User: How does this 94-residue minibinder sit on its target, a mammalian cytochrome c oxidase subunit?

Target: LLESAMSNYSTPPFDPRFPNQNQTRNCYQNFLDFHRCTKIMKRRGKDSSPCDYYRKVYHSLCPLSWVQRWTDQIREGTFPGKI

Starting design: GELSVEELVAQVEDPDLRELLEILVRMARHNEDTKQRMRAQAALFEVAEDEEELESIVDMAQMPLGLEPPPFSFEDLKQFAKIFVEVQAALEAQ

Predicted complex (target, then binder):
Amino acid sequence: LLESAMSNYSTPPFDPRFPNQNQTRNCYQNFLDFHRCTKIMKRRGKDSSPCDYYRKVYHSLCPLSWVQRWTDQIREGTFPGKI
Amino acid sequence: GELSVEELVAQVEDPDLRELLEILVRMARHNEDTKQRMRAQAALFEVAEDEEELESIVDMAQMPLGLEPPPFSFEDLKQFAKIFVEVQAALEAQ
């Protein structure tokens, strides 16, 4: 029942902006794009489910601790990225 | 009367936006993640109304080459948004 440490049960979605390199930047950009997407959808009173693509990508690529920290920074108004 | 993907892309007047869409179409024909990404972007273009929103969505679509692209006019952004949605729908139909 235990899986080998070398197994990978998910493969990150390919983003042509980040071919095989800069996975840290790929992670960060998809985190930004998720929040930009939800901001637009919320402003227009629309369901944000189309933004789930971006969430799936950053959830696959980003360490949980980075996501938790960036989400806290957004809530606190200290996040450095443009949303 | 339905226009092909290539005919729709050709309607984009701004040459840089036309090239962006050409690249995305070429990738989407062979890459499922690009198709899913375009689906999300089309949904955004369907709801966006002002220039800041359209600029943000185009910025989300562009490849990060380390150079700033020239600014696009509001009219070119509006045309691009309309054509993008039509292209995405045509790609789904194939």

Model: It sits mainly on its third and fourth helices. Binder Leu44 and Ile57 cover target Ile40, Met60 lies against target Tyr54, and acidic side chains pair with target Arg36, Arg43 and Arg44. All structures and binding changes here are computed predictions, not observations. Each variant is compared with the template, the best design so far.

User: Imagine changing only binder Glu53 to Asp. How does affinity compare?

Model: Predicted affinity is lower. This helix 4 residue keeps its salt bridges to target Arg43 and Arg44 but stops packing against Ile40 and Arg43, probably because Asp is shorter. Binder Asp50 also loses its bridge to target Arg43.

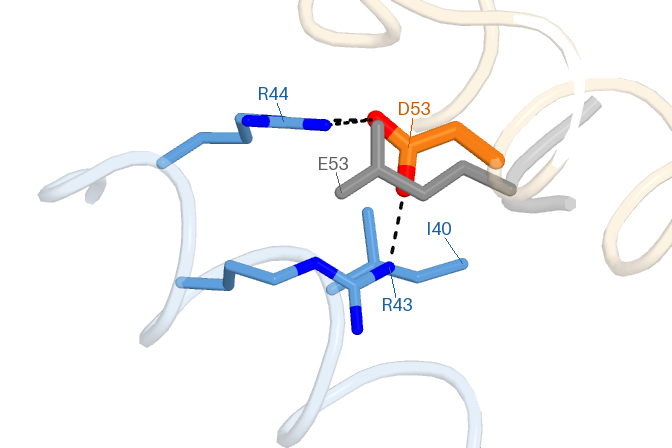
Glu53 to Asp, with the old side chain gray, the new one orange, and target Ile40, Arg43 and Arg44 blue. Dashes in these pictures mark polar contacts in a single prediction; a bond that most other predictions lack is treated as absent in the text.

User: Does Met60 to Asn make the binder stickier?

Model: No, it is predicted to be far less sticky. From helix 4, Asn hydrogen-bonds to target Asp33 and Tyr54 but gives up Met's packing against Arg36 and backbone hydrogen bond to Arg17. Polar contacts apparently cannot replace a long, nonpolar chain here.

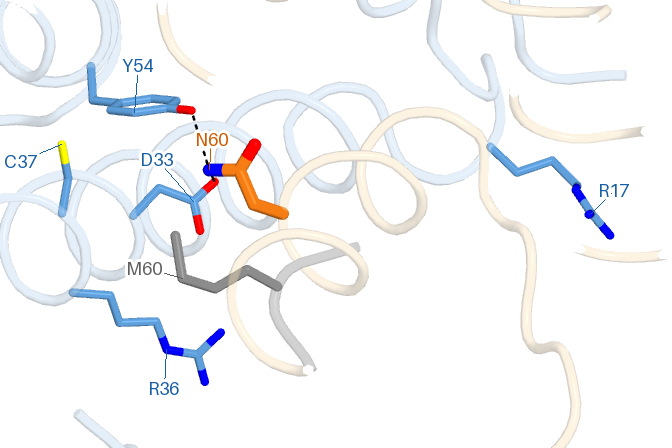
Met60 to Asn, with target Arg17, Asp33, Arg36 and Tyr54.

User: Rate binder Val47 to Leu as positive, negative or null for affinity.

Model: Negative, by prediction. This helix 3 position still touches target Met41 and Lys46, but trades packing against Arg44 for a backbone hydrogen bond. Leu may be too bulky.

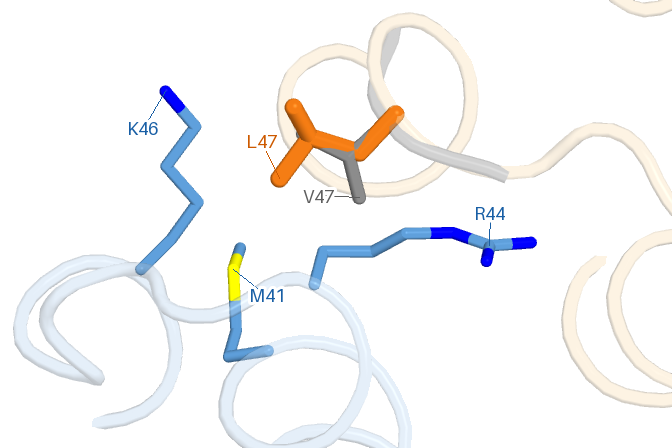
Val47 to Leu, with target Met41, Arg44 and Lys46.

User: Is binder Arg37 to Gly harmful or helpful?

Model: Neither, as modelled. Helix 3 loses a salt bridge to target Asp15 and most of this residue's contact with Tyr53, but escapes the like charge of Arg17. The binder shifts and forms hydrogen bonds to target Tyr53 and Tyr54, which may compensate.

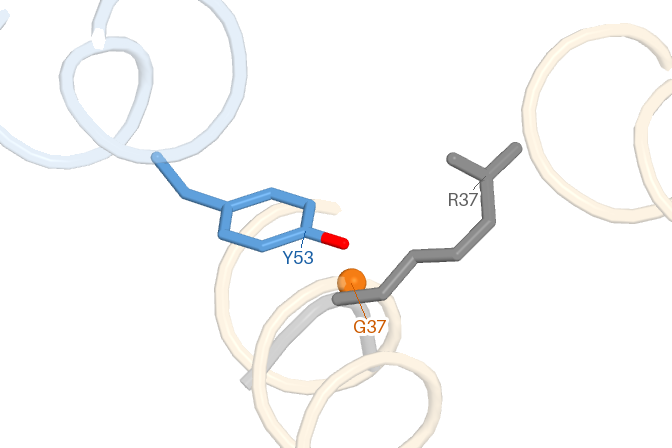
Arg37 to Gly, with target Tyr53.

User: Is the Val47 to Ala variant better, worse or the same?

Model: Better in predicted binding, and it becomes the template. Ala keeps Val's contacts with target Met41 and Lys46 while letting go of Arg44. Together with Leu's result, this suggests a tight spot suited to a small side chain.

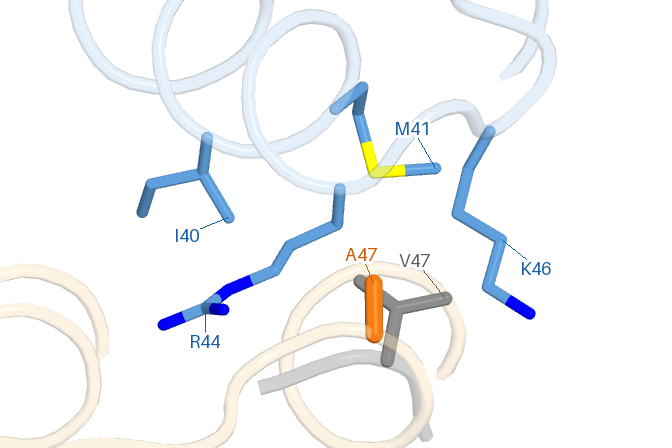
Val47 to Ala, with target Met41, Arg44 and Lys46.

User: Suppose binder Leu44 changes to Tyr. How does affinity compare?

Model: Computed affinity is far lower. Leu, in helix 3, nestles against target Cys37, Ile40 and Met41, whereas Tyr leaves Met41 for Arg36. The pose moves, separating binder Ile57 from target Ile40 and breaking binder Asp50's bridge to target Arg44. The ring probably fits this nonpolar patch poorly.

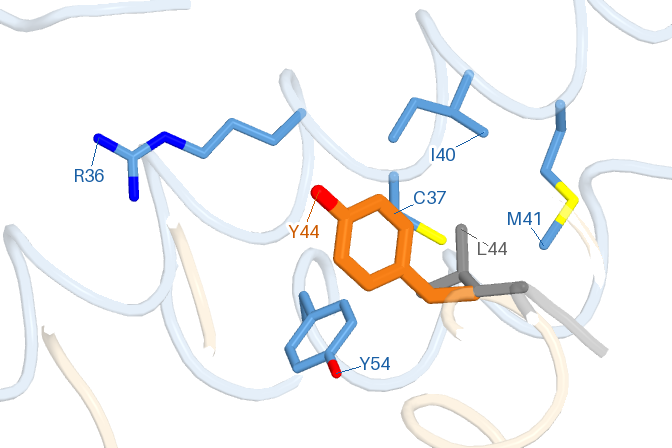
Leu44 to Tyr, with target Arg36, Cys37, Ile40 and Met41.

User: Does Glu49 to Gln make the binder stickier?

Model: No, it is modelled as about equally sticky. The pose shifts, and this loop residue still rests on target Arg44 without the salt bridge. Other binder acids nearby may make its charge dispensable.

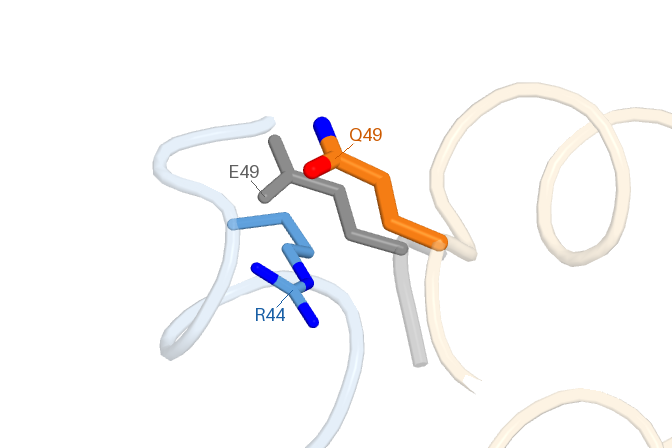
Glu49 to Gln, with target Arg44.

User: How would you rate binder Met63 to Gly for affinity?

Model: Positive, by prediction, so the mutation joins the template. Met has no lasting target contact from this loop, and Gly only grazes target Arg17. Binder Ser56 gains a hydrogen bond to target Arg36, so a more flexible backbone may help its neighbours settle.

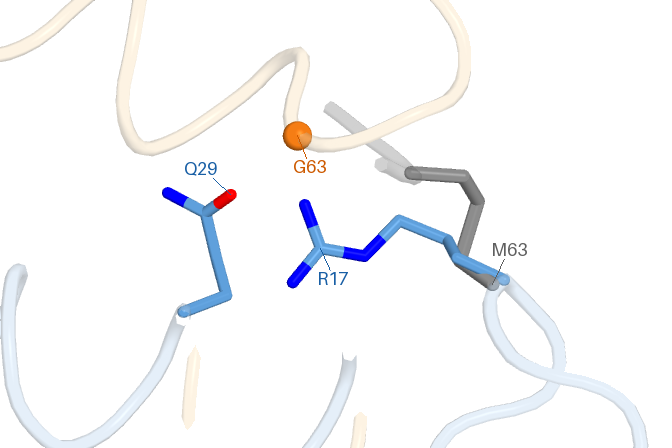
Met63 to Gly, with target Arg17 and Gln29.

User: Does binder Asp33 to Glu harm or help?

Model: Neither, the predictions suggest. This helix 3 residue keeps its packing and hydrogen bond with target Tyr53. It loses contact with target Phe14 but avoids the like charge of Asp15, perhaps an even trade.

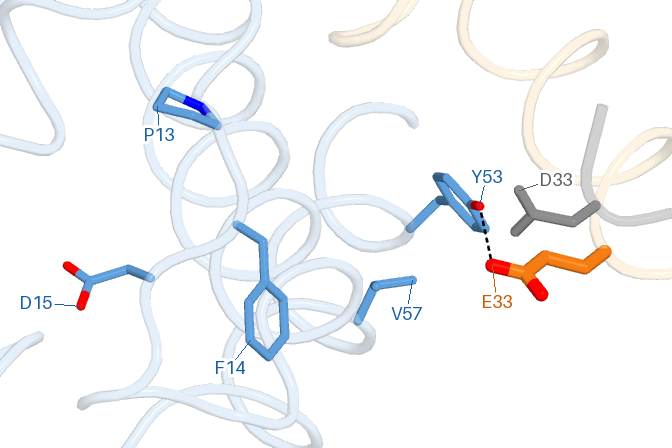
Asp33 to Glu, with target Phe14, Asp15 and Tyr53.

User: Is binder Pro64 to Arg better, worse or the same?

Model: Better in modelled binding, making this the template. Pro lies against target Arg17 and Phe18, while Arg makes backbone hydrogen bonds to target Gln29 and Arg36. Binder Gly63 gains a backbone bond to target Arg25, and binder Leu65 meets target Arg25 and Tyr28, although binder Ser56 loses its bond. Removing the rigid proline may let the loop reseat.

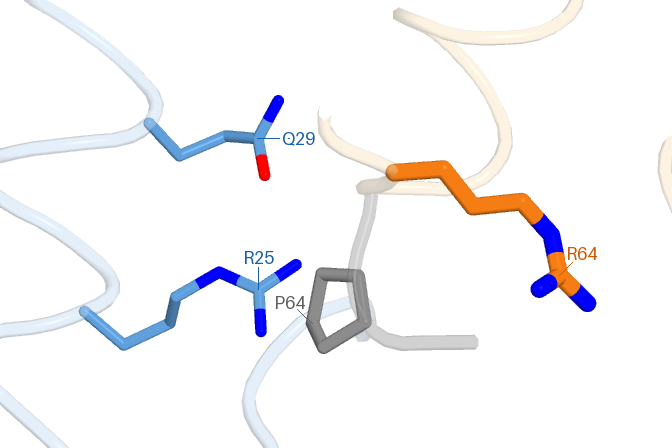
Pro64 to Arg, with target Arg25 and Gln29.

User: Imagine changing binder Gln36 to Leu. What happens to affinity?

Model: Expected affinity is roughly unchanged. This helix 3 residue still leans on target Tyr53, and its lost hydrogen bond to target Lys56 seems to matter little.

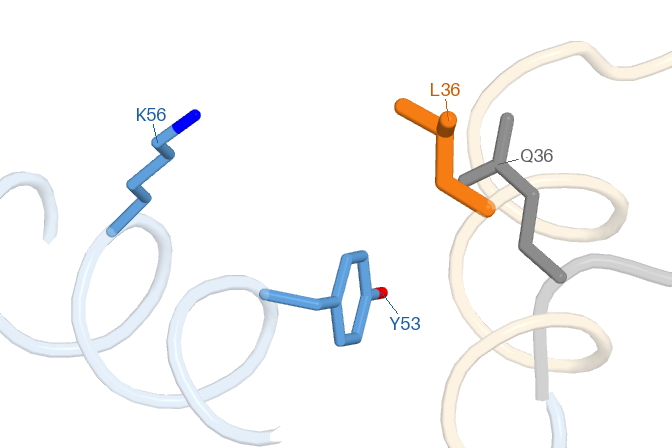
Gln36 to Leu, with target Tyr53 and Lys56.

User: Does Gln36 to Glu make the binder stickier?

Model: No, it is predicted to be about as sticky. Contact with target Tyr53 stays, and the hydrogen bond to target Lys56 becomes a salt bridge. The cost of taking a charge out of water may offset that attraction.

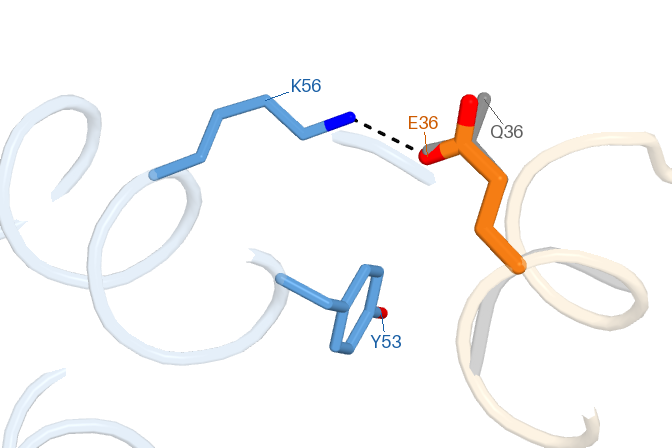
Gln36 to Glu, with target Tyr53 and Lys56.

User: Rate binder Asp33 to Leu for affinity.

Model: Null, as computed. Asp packs against and hydrogen-bonds to target Tyr53, which Leu merely brushes, so those contacts seem to contribute little.

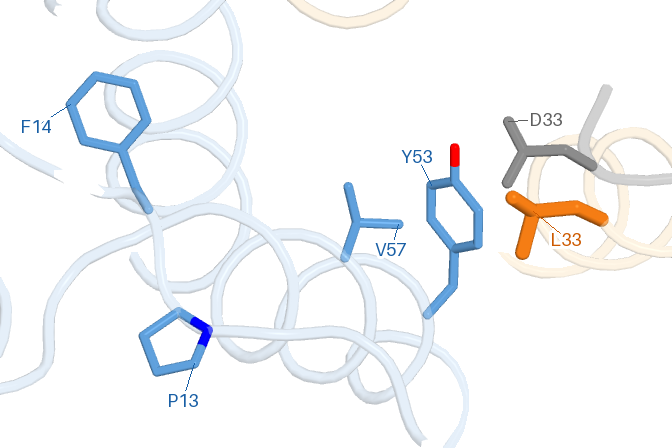
Asp33 to Leu, with target Pro13, Phe14 and Tyr53.

User: Is binder Met60 to Trp harmful or helpful?

Model: Very harmful to predicted binding. Trp rests on target Arg17, abandoning Met's contacts with target Asp33, Arg36 and Tyr54. The backbone bonds from binder positions 60, 63 and 64 also disappear. Despite new packing elsewhere, the ring seems too large for Met's place.

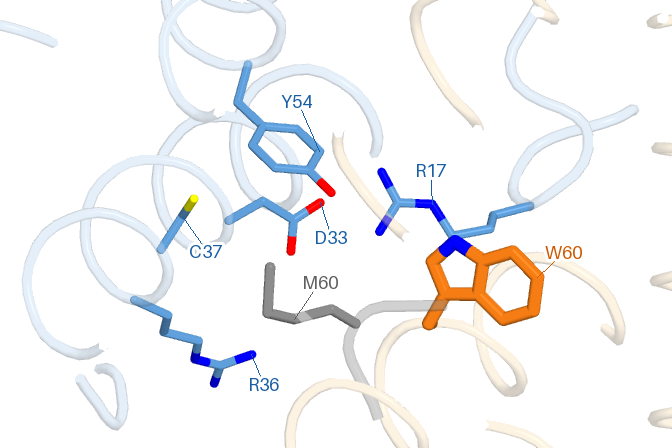
Met60 to Trp, with target Arg17, Asp33, Arg36 and Tyr54.

User: Is binder Asp33 to Arg better, worse or the same?

Model: About the same, as modelled. Arg loses the hydrogen bond to target Tyr53 and hardly reaches that residue. Even reversed charge appears tolerated here.

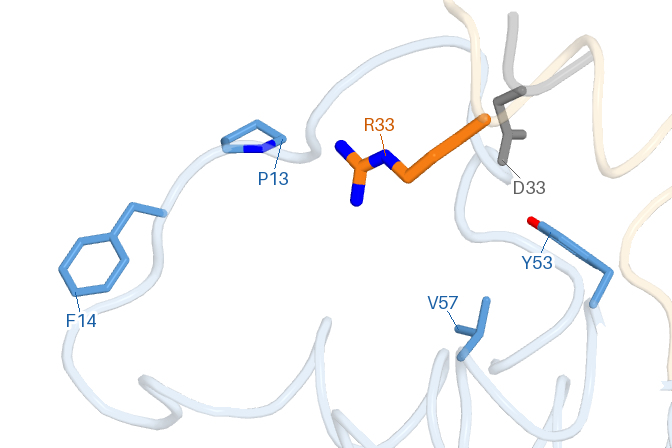
Asp33 to Arg, with target Pro13, Phe14 and Tyr53.

User: Suppose binder Arg64 changes to Ser. How does affinity compare?

Model: Predicted affinity is lower. The backbone bonds to target Gln29 and Arg36 vanish, and binder Leu65 leaves target Leu32, though binder Ser56 regains its bond. Arg's benefit therefore seems to go beyond removing proline, but the contacts do not show why its side chain matters.

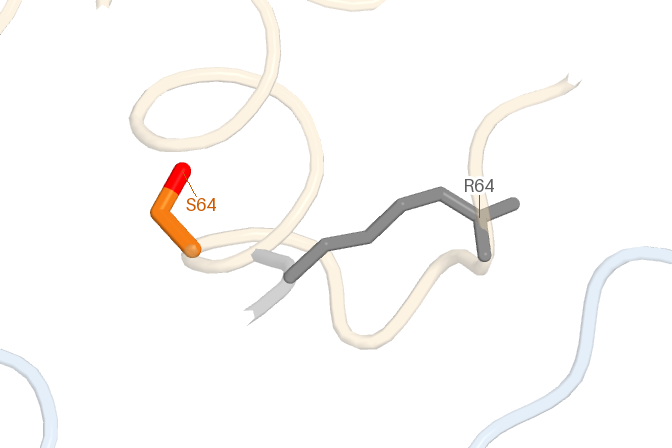
Arg64 to Ser, with no target residue near enough to draw.

User: Does Gln62 to Asp make the binder stickier?

Model: No, it is expected to be less sticky. Either residue only skims target Arg17 from helix 4, so direct contacts do not explain this. Binder Leu65 loses its packing against target Leu32, hinting at an effect on the adjoining loop.

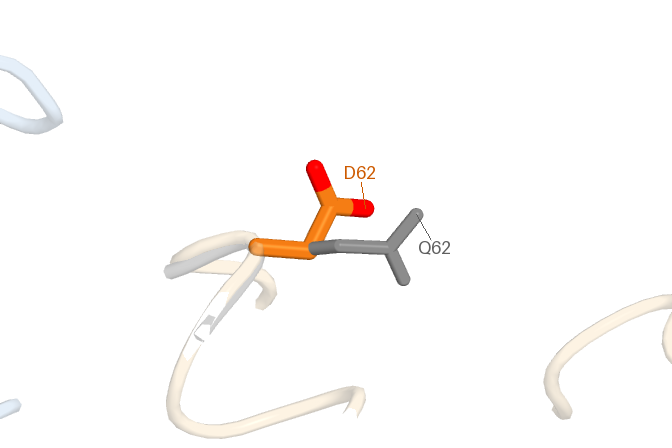
Gln62 to Asp, with no target residue near enough to draw.

User: Which design ranks highest overall?

Model: The one carrying Val47 to Ala, Met63 to Gly and Pro64 to Arg. Its predicted binding is far better than the starting design's, and its interface is modelled with confidence.

Its sequence: GELSVEELVAQVEDPDLRELLEILVRMARHNEDTKQRMRAQAALFEAAEDEEELESIVDMAQGRLGLEPPPFSFEDLKQFAKIFVEVQAALEAQ

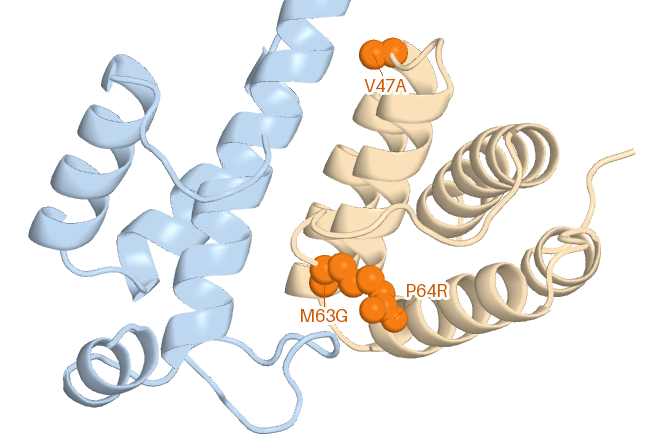
The final complex, with the target pale blue, the binder pale orange and the changed side chains as orange spheres.

User: What does this target want from a binder?

Model: The predictions favor nonpolar side chains of moderate size at the centre: binder Leu44 against target Cys37, Ile40 and Met41, and binder Met60 against target Asp33, Arg36 and Tyr54. Beside them, they favor a small Ala at binder position 47 and a Glu at 53, long enough to touch target Ile40 while pairing with Arg43 and Arg44. In the binder's loop, Gly63 and Arg64 support backbone hydrogen bonds, with Leu65 lying against target Arg25, Tyr28 and Leu32.

Binder positions 33, 36, 37 and 49 tolerate the mutations tried, without gain. The predictions argue against large aromatic rings at 44 or 60, Leu at 47, Asp at 53 or 62, and short polar replacements at 60 or 64.